A phenylalanine lay among the charged side chains of a helical surface on the target, a DksA/TraR C4-type zinc finger domain-containing protein from Xanthomonadaceae. A 76-residue minibinder was modelled against this surface and altered by successive rounds of substitution. All structures and binding effects described here were predicted by computation, and none was measured.

Target sequence: MHDAADKASEDEARAWELFDADRRDREERHTLERARVFNRVVQMHCLECGDEVPKARQLALPHTRRCFRCADQVERR

Starting binder: MAEAVRAVRDYLREVESVPRPSRRELEGMANLIGAFRREVERRLRRAGGAAARALRADRRELDEMRRRVRALLRAN

In silico complex, binder last:
Amino acid sequence: MHDAADKASEDEARAWELFDADRRDREERHTLERARVFNRVVQMHCLECGDEVPKARQLALPHTRRCFRCADQVERR
Amino acid sequence: MAEAVRAVRDYLREVESVPRPSRRELEGMANLIGAFRREVERRLRRAGGAAARALRADRRELDEMRRRVRALLRAN
Repeated sequence: MHDAADKASEDEARAWELFDADRRDREERHTLERARVFNRVVQMHCLECGDEVPKARQLALPHTRRCFRCADQVERR
Repeated sequence: MAEAVRAVRDYLREVESVPRPSRRELEGMANLIGAFRREVERRLRRAGGAAARALRADRRELDEMRRRVRALLRAN
């Protein structure tokens, strides 16, 4: 196949890069909406050990129910 | 803004204390750092004097932490 097919393949790859970058940008903006209320984040406690889950972790991983240490232990199993 | 940056600093130090933090953890941190960096940029548009200097210091620290998180992502 000729240069046209190669260029189409490059264009598709570039399009995916732009799409993925735009997705990451949207995720940052969504996270920013939550982060703006940082001082008002309700303190949650780890499901496993009962320790406080840091507010920064709650914002970074909004679905977490575990502190970092317990989550890391689960990952290592 | 200083409180938020300190919270991320403490969280990153904890994550760096283990050998191979999960990719999900590191990606969440990177998104959070990026979000706080956007907020710093927003505040800088209206800041001057000492407030601007503090925000620029916050931005520098956030950029350093983002580089550390990205390095951890590449190592794992």

That phenylalanine, target Phe68, initially met binder Glu14, Val15, Val18 and Glu25. The binder's first helix also reached target Phe38, Ala56 and Arg57, while its second lay along the target helix running from Glu28 to Arg36. Each variant was built from the working design, the best so far, and compared with it. Substitutions always refer to the binder.

## Design 1: The first helix

A7M/Y11L/E14P was strongly disfavored by the calculation. Binder Ala7 had rested on target Phe38, Tyr11 on target Ala56 and Arg57, and Glu14 on target Phe68, but the variant could not be placed reliably. Proline lacks a backbone amide hydrogen and may have disrupted the helix, although either accompanying substitution could have contributed.

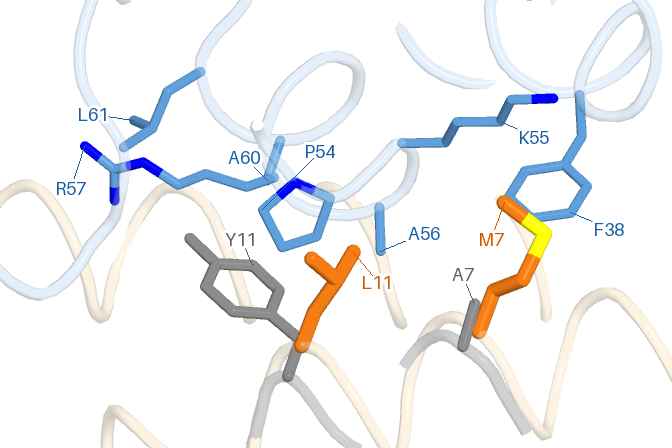
Y11L and A7M, overlaid on the earlier pose near target Phe38, Ala56 and Arg57, with old side chains gray, new ones orange and target residues blue. Throughout, dashed lines are the polar contacts of just the one model drawn; the text goes by what most predictions agree on, which may be fewer bonds.

## Design 2: Aromatic side chains and the loop

The calculation disfavored Y11F/P19N/R20Y/R24F. Binder Phe11 preserved the packing on target Ala56 and Arg57, and Asn19 made a backbone hydrogen bond to target Arg76. Tyr20, like the arginine before it, only grazed the target. Binder Phe24 leaned on target Leu61, giving up the salt bridge to target Glu75, a possible cost.

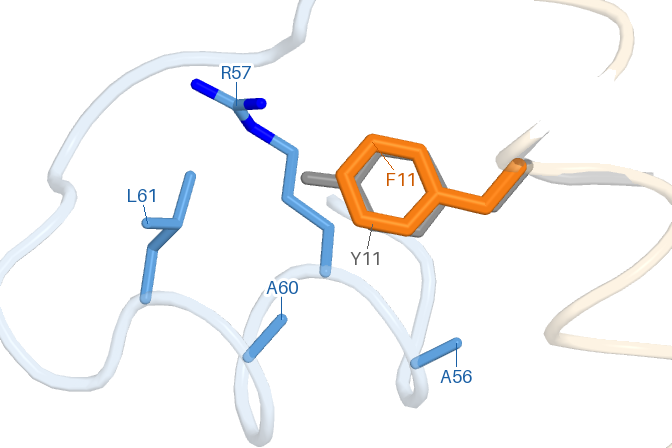
Y11F beside target Ala56, Arg57, Ala60 and Leu61.

## Design 3: Side-chain shape and a charge reversal

V15I/L32M/R38D/V69A was disfavored. Binder Ile15 stayed on target Phe68, and position 69 remained outside the interface. Met32 kept the leucine's contacts with target Ala56, Leu59 and Ala60 but lost Thr31. Binder Asp38 gave up the arginine's salt bridges to target Asp25 and Glu28. These losses may have outweighed new contacts made by binder Tyr11 and Phe36.

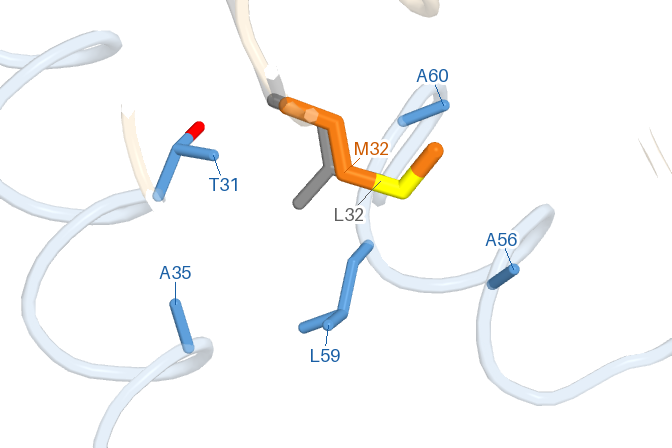
L32M among target Thr31, Ala35, Ala56, Leu59 and Ala60.

## Design 4: A substitution in each helix

A4P/F36Y/A54S was favored by the calculation and became the working design. Binder Pro4 lost the alanine's contact with target Phe38, Tyr36 only brushed target Ala35 and Leu59, and Ser54 lay away from the interface. Elsewhere, binder Asn31 gained packing on target Glu27 and Glu28 and a hydrogen bond to the Glu28 backbone. A small shift in pose may have helped, but the substituted residues' own contacts did not explain the gain.

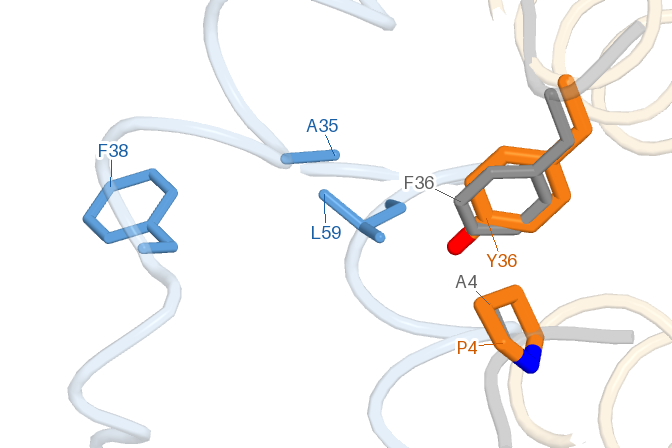
F36Y and A4P with target Ala35, Phe38 and Leu59.

## Design 5: Hydrophobic residues in the second helix

The calculation strongly disfavored R24W/E25L/A35L. No dependable pose emerged. Binder Arg24 had by now been only a marginal contact, whereas Glu25 had paired with target Arg57 and packed on Phe68. Binder Ala35 had fitted against target Glu28, Thr31 and Leu32. Loss of the salt bridge and crowding by the larger Leu35 were both plausible causes.

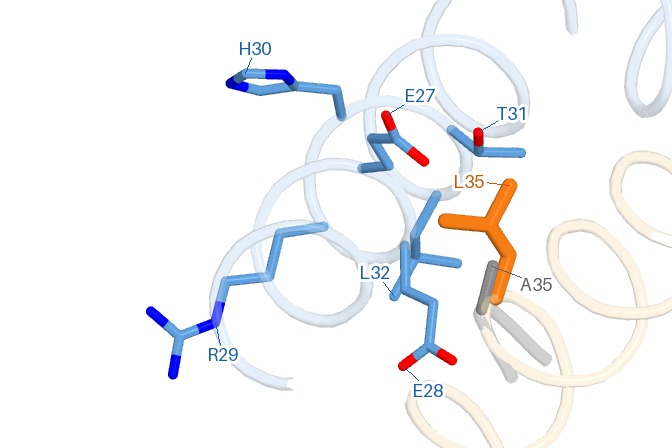
A35L overlaid on the earlier pose, beside target Glu28, Thr31 and Leu32.

## Design 6: Position 39

E39L alone was favored, and it was carried forward. The binder's glutamate had packed on target Leu32 and formed a salt bridge with target Arg36; leucine packed against both. An arginine offers a hydrocarbon stem as well as a charge, and covering this surface may have been worth more than an exposed ion pair. Binder Glu3, Pro4 and Ala7 also settled onto target Phe38, although binder Asn31 lost hydrogen bonds.

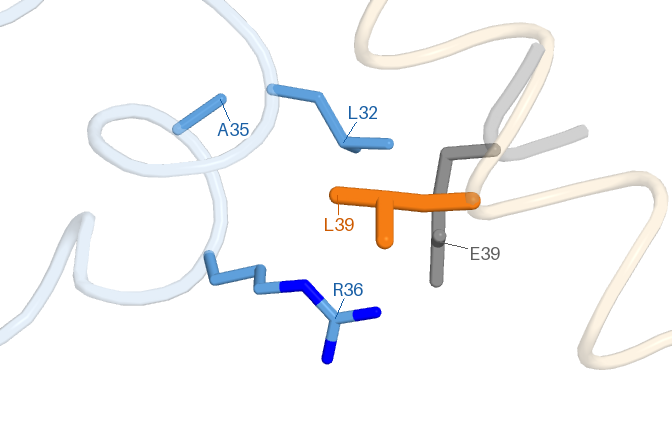
E39L beside target Leu32, Ala35 and Arg36.

## Design 7: Position 35

The single substitution A35R was strongly disfavored by the calculation. The binder's alanine had nestled against target Thr31 and Leu32. Arginine lost that packing and brought a positive charge near target Arg34, while binder Asn31 and Leu32 both lost contact with target Thr31. The helices apparently approached too closely here for a large side chain, which would also fit the result with A35L.

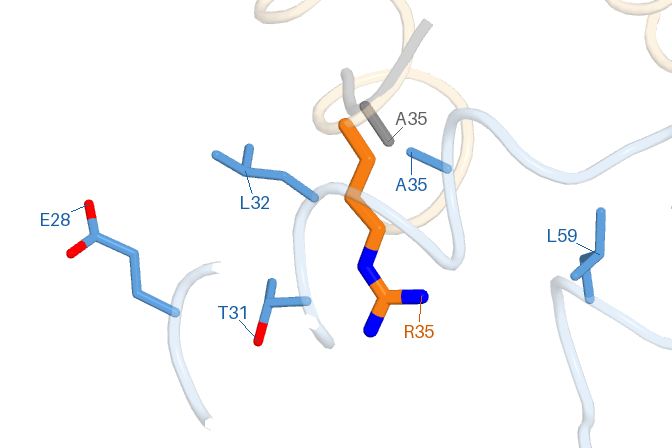
A35R with target Glu28, Thr31, Leu32, Ala35 and Leu59.

## Design 8: The middle of the interface

Y11I/G28E/L32Y was heavily disfavored. Its position on the target was uncertain. Binder Leu32 had been enclosed by target Thr31, Ala56, Leu59 and Ala60, a space that tyrosine may have overfilled. The variant also removed the binder's ring from target Ala56 and Arg57 and added an acidic side chain near target Ala60 and Leu61, so no single cause could be assigned.

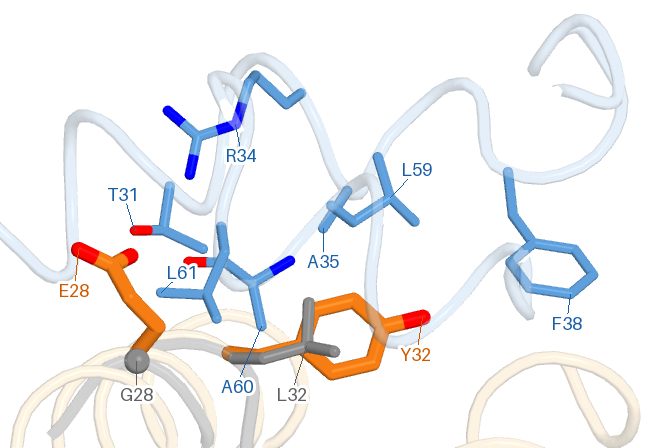
L32Y and G28E overlaid on the earlier pose, near target Thr31, Leu59, Ala60 and Leu61.

## Design 9: Redistributing arginines

The calculation was essentially indifferent to E27R/G28R/R42Q, which was not retained. Binder Arg28 packed on target Ala60 and Leu61, which glycine had scarcely reached, but approached target Arg34. Binder Arg27, replacing a residue without steady contact, lay near target Arg23. Gln42 removed a positive charge from beside target Arg36. The added packing and altered repulsions may have cancelled.

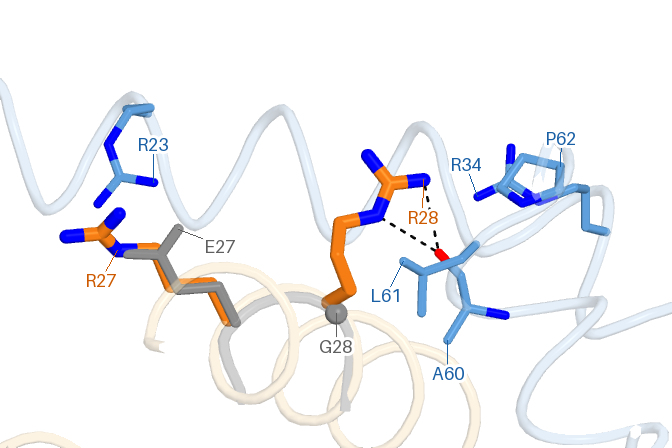
G28R and E27R near target Arg23, Arg34, Ala60 and Leu61.

## Design 10: Aliphatic exchanges

P4Q/V8I/L32V/L39M was strongly disfavored. The shorter binder Val32 still reached target Leu59 and Ala60 but no longer Thr31 or Ala56. Binder Gln4 left target Phe38, as did Glu3 and Ala7. Ile8 remained peripheral, and Met39 kept target Leu32 while trading Arg36 for Ala35. Thinner packing in the center and at the binder's amino terminus was a likely explanation.

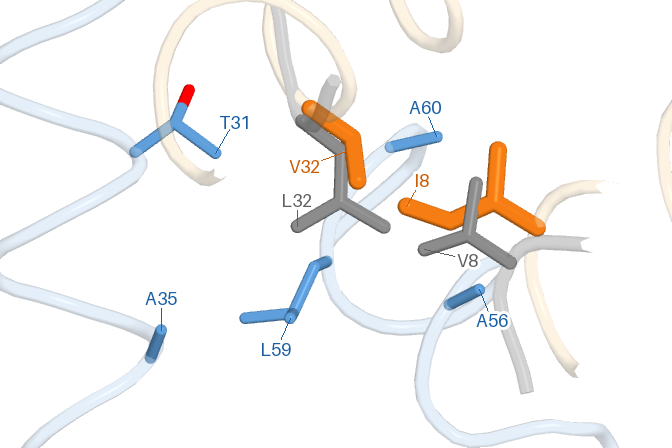
L32V and V8I with target Thr31, Ala35, Ala56, Leu59 and Ala60.

## Design 11: Position 32

By itself, L32T was strongly disfavored by the calculation. The binder's threonine only skimmed target Thr31, Leu59 and Ala60 and no longer reached Ala56. Binder Tyr36 also lost a hydrogen bond to the backbone of target Ala35. Threonine is shorter and more polar than leucine, so it probably left this largely nonpolar hollow underfilled. Here the penalty could be traced to position 32 alone.

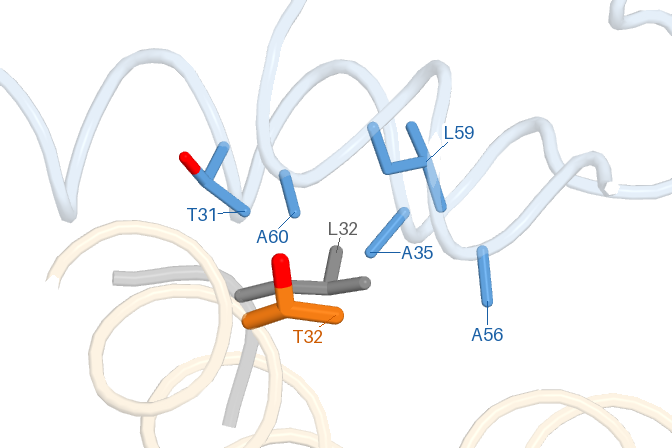
L32T among target Thr31, Ala35, Ala56, Leu59 and Ala60.

## Design 12: Along the second helix

The calculation came out heavily against E25M/G34N/Y36N. It produced no trustworthy complex. Methionine could not reproduce the salt bridge from binder Glu25 to target Arg57, and asparagine lacked the reach of binder Tyr36, which had packed on target Ala35 and bonded to its backbone. Binder Gly34 had only grazed target Glu28. The separate effects remained unresolved.

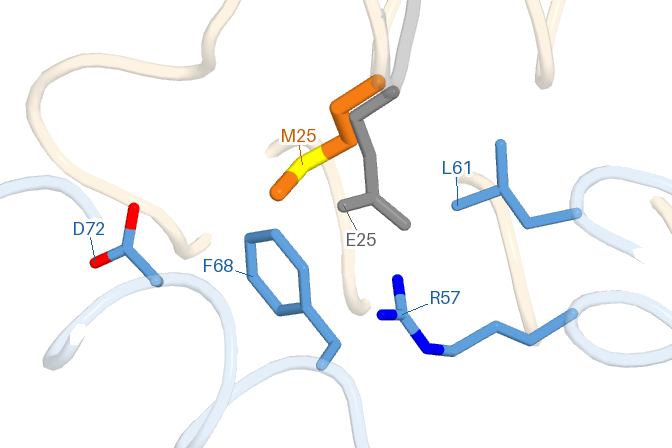
E25M overlaid on the earlier pose, beside target Arg57, Leu61, Phe68 and Asp72.

## Design 13: Polar replacements

V18H/E25D/N31S/Y36K was strongly disfavored. Again the pose was unreliable. Binder Val18 had packed on target Phe68 and Asp72, Asn31 on target Glu27 and Thr31, and Tyr36 on target Ala35. Binder Asp25 preserved the negative charge but was a methylene shorter. Reach toward target Arg57 might therefore matter, though the other substitutions prevented a firm conclusion.

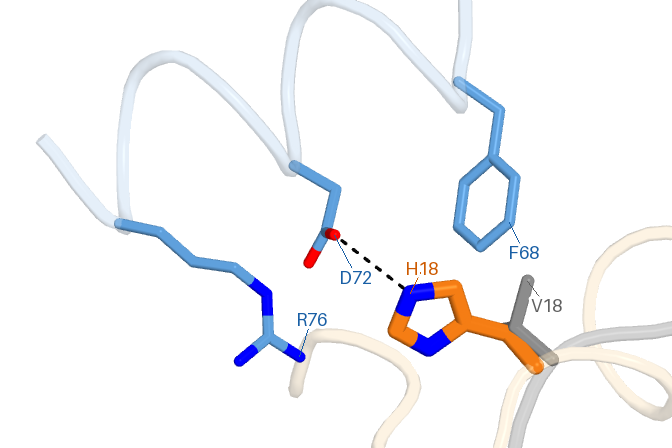
V18H near target Phe68, Asp72 and Arg76.

## Design 14: Position 42

Tested alone, R42Q was disfavored. The binder's glutamine replaced a like-charge approach to target Arg36 with a hydrogen bond, ordinarily a helpful exchange. However, binder Glu3, Pro4 and Ala7 lost their packing on target Phe38, and binder Arg70 came near target Arg24. These distant changes may have outweighed the local benefit.

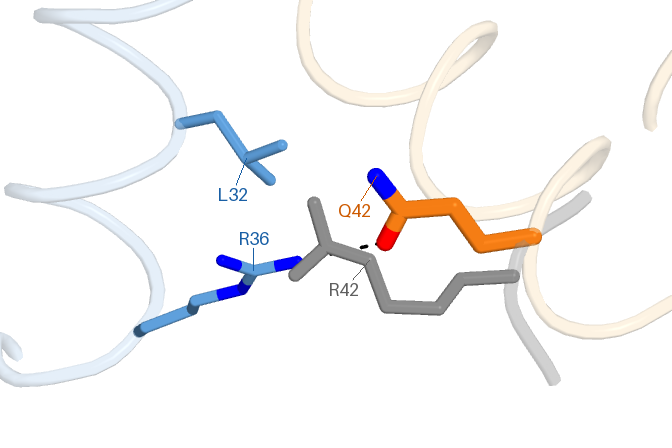
R42Q beside target Leu32 and Arg36.

## Design 15: The first helix and loop

The calculation strongly disfavored E3V/P4M/E14L/R20N. Binder Met4 and Leu14 maintained packing on target Phe38 and Phe68, respectively, but Val3 only brushed Phe38, and Asn20 remained marginal. Binder Val18 lost target Asp72, and Asn31 lost target Glu27 and Thr31, while binder Tyr11 and Ser22 gained hydrogen bonds. These mixed changes did not readily explain so large a penalty.

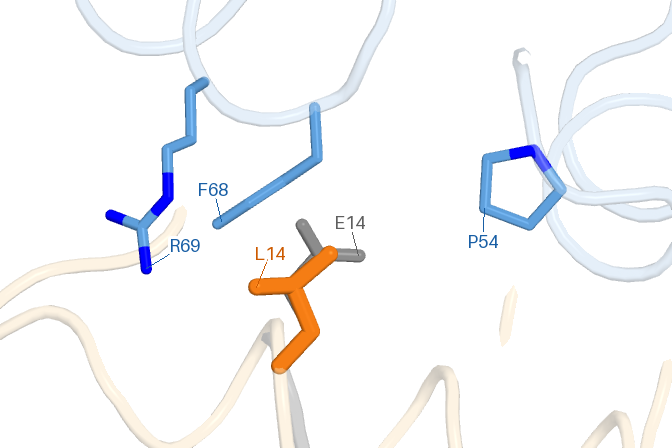
E14L with target Pro54, Phe68 and Arg69.

## Design 16: Substitutions across the chain

E14M/E27R/R42Q/N76Q was favored by the calculation and became the working design. Binder Met14 packed on target Phe68, as glutamate had, but offered the ring a flexible, uncharged surface. Gln42 removed the like charge beside target Arg36, Arg27 introduced one near target Arg24, and Gln76 made no steady contact. Methionine was a plausible contributor, but it was never isolated, and leucine at this position had belonged to a disfavored variant.

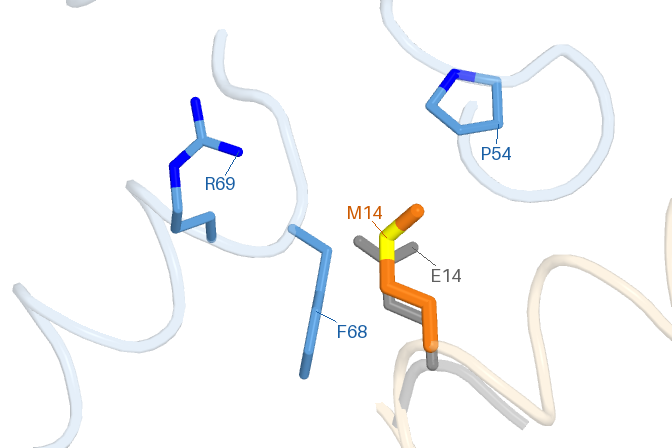
E14M with target Pro54, Phe68 and Arg69.

## Design 17: Positions 15, 25, 32 and 51

V15I/E25S/L32M/A51G was heavily disfavored. No reliable pose was found. Binder Ile15 and Met32 altered the side chains facing target Phe68 and the hollow by Leu59, while Gly51 lay outside the interface. Both V15I and L32M had retained a pose in design 3, casting suspicion on Ser25, which was too short and lacked the charge to replace the salt bridge to target Arg57.

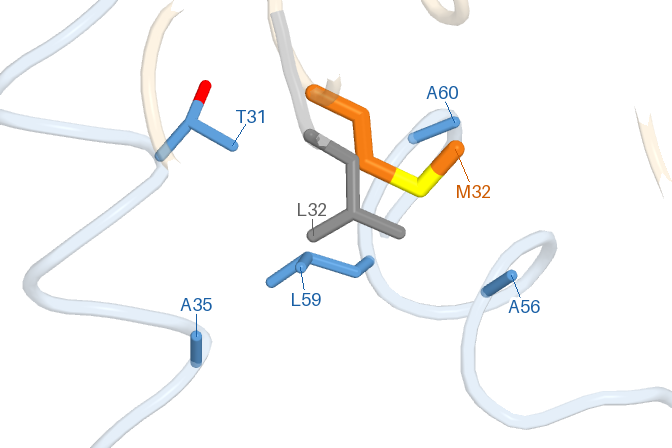
L32M with target Thr31, Ala35, Ala56, Leu59 and Ala60.

## What the target asks of a binder

Design 16 was the best overall. It carried A4P/E14M/E27R/F36Y/E39L/R42Q/A54S/N76Q, had a confidently predicted interface, and was strongly favored over the starting binder.

Final binder: MAEPVRAVRDYLRMVESVPRPSRRELRGMANLIGAYRRLVEQRLRRAGGAAARSLRADRRELDEMRRRVRALLRAQ

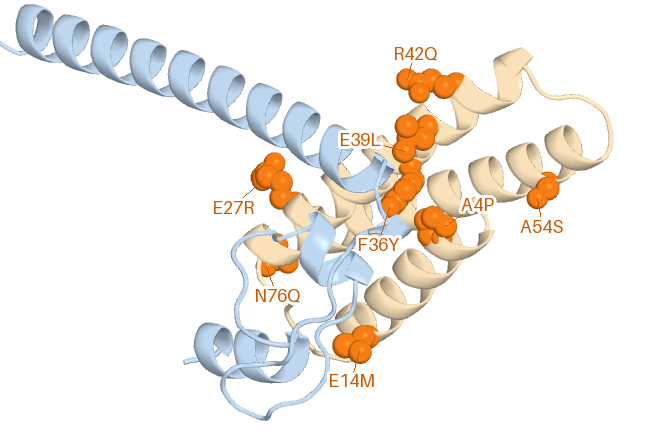
The final complex, with the target pale blue, the binder pale orange and side chains that differ from the start shown as orange spheres.

The predictions favored leucine at binder position 32, filling the hollow formed by target Thr31, Ala56, Leu59 and Ala60, and a small alanine at position 35 against target Thr31 and Leu32. At position 39, leucine was preferred to glutamate over target Leu32 and Arg36. Single substitutions supported each of these choices. Glutamate at binder position 25, bridging to target Arg57, also appeared important: every variant replacing it lost a reliable pose, although each carried other changes.

Around these positions, the favored design covered target Phe68 with Met14, Val15 and Val18, and target Phe38 with Glu3, Pro4 and Ala7. Binder Tyr11 lay on target Ala56 and Arg57, Tyr36 bonded to the backbone of target Ala35, and Arg38 paired with target Glu28. The predictions argued against a short polar residue at binder position 32, a bulky cation at 35 and, less directly, proline in the middle of the first helix or any replacement of Glu25. Overall, they favored close, largely nonpolar packing, and an added hydrogen bond did not by itself ensure a gain.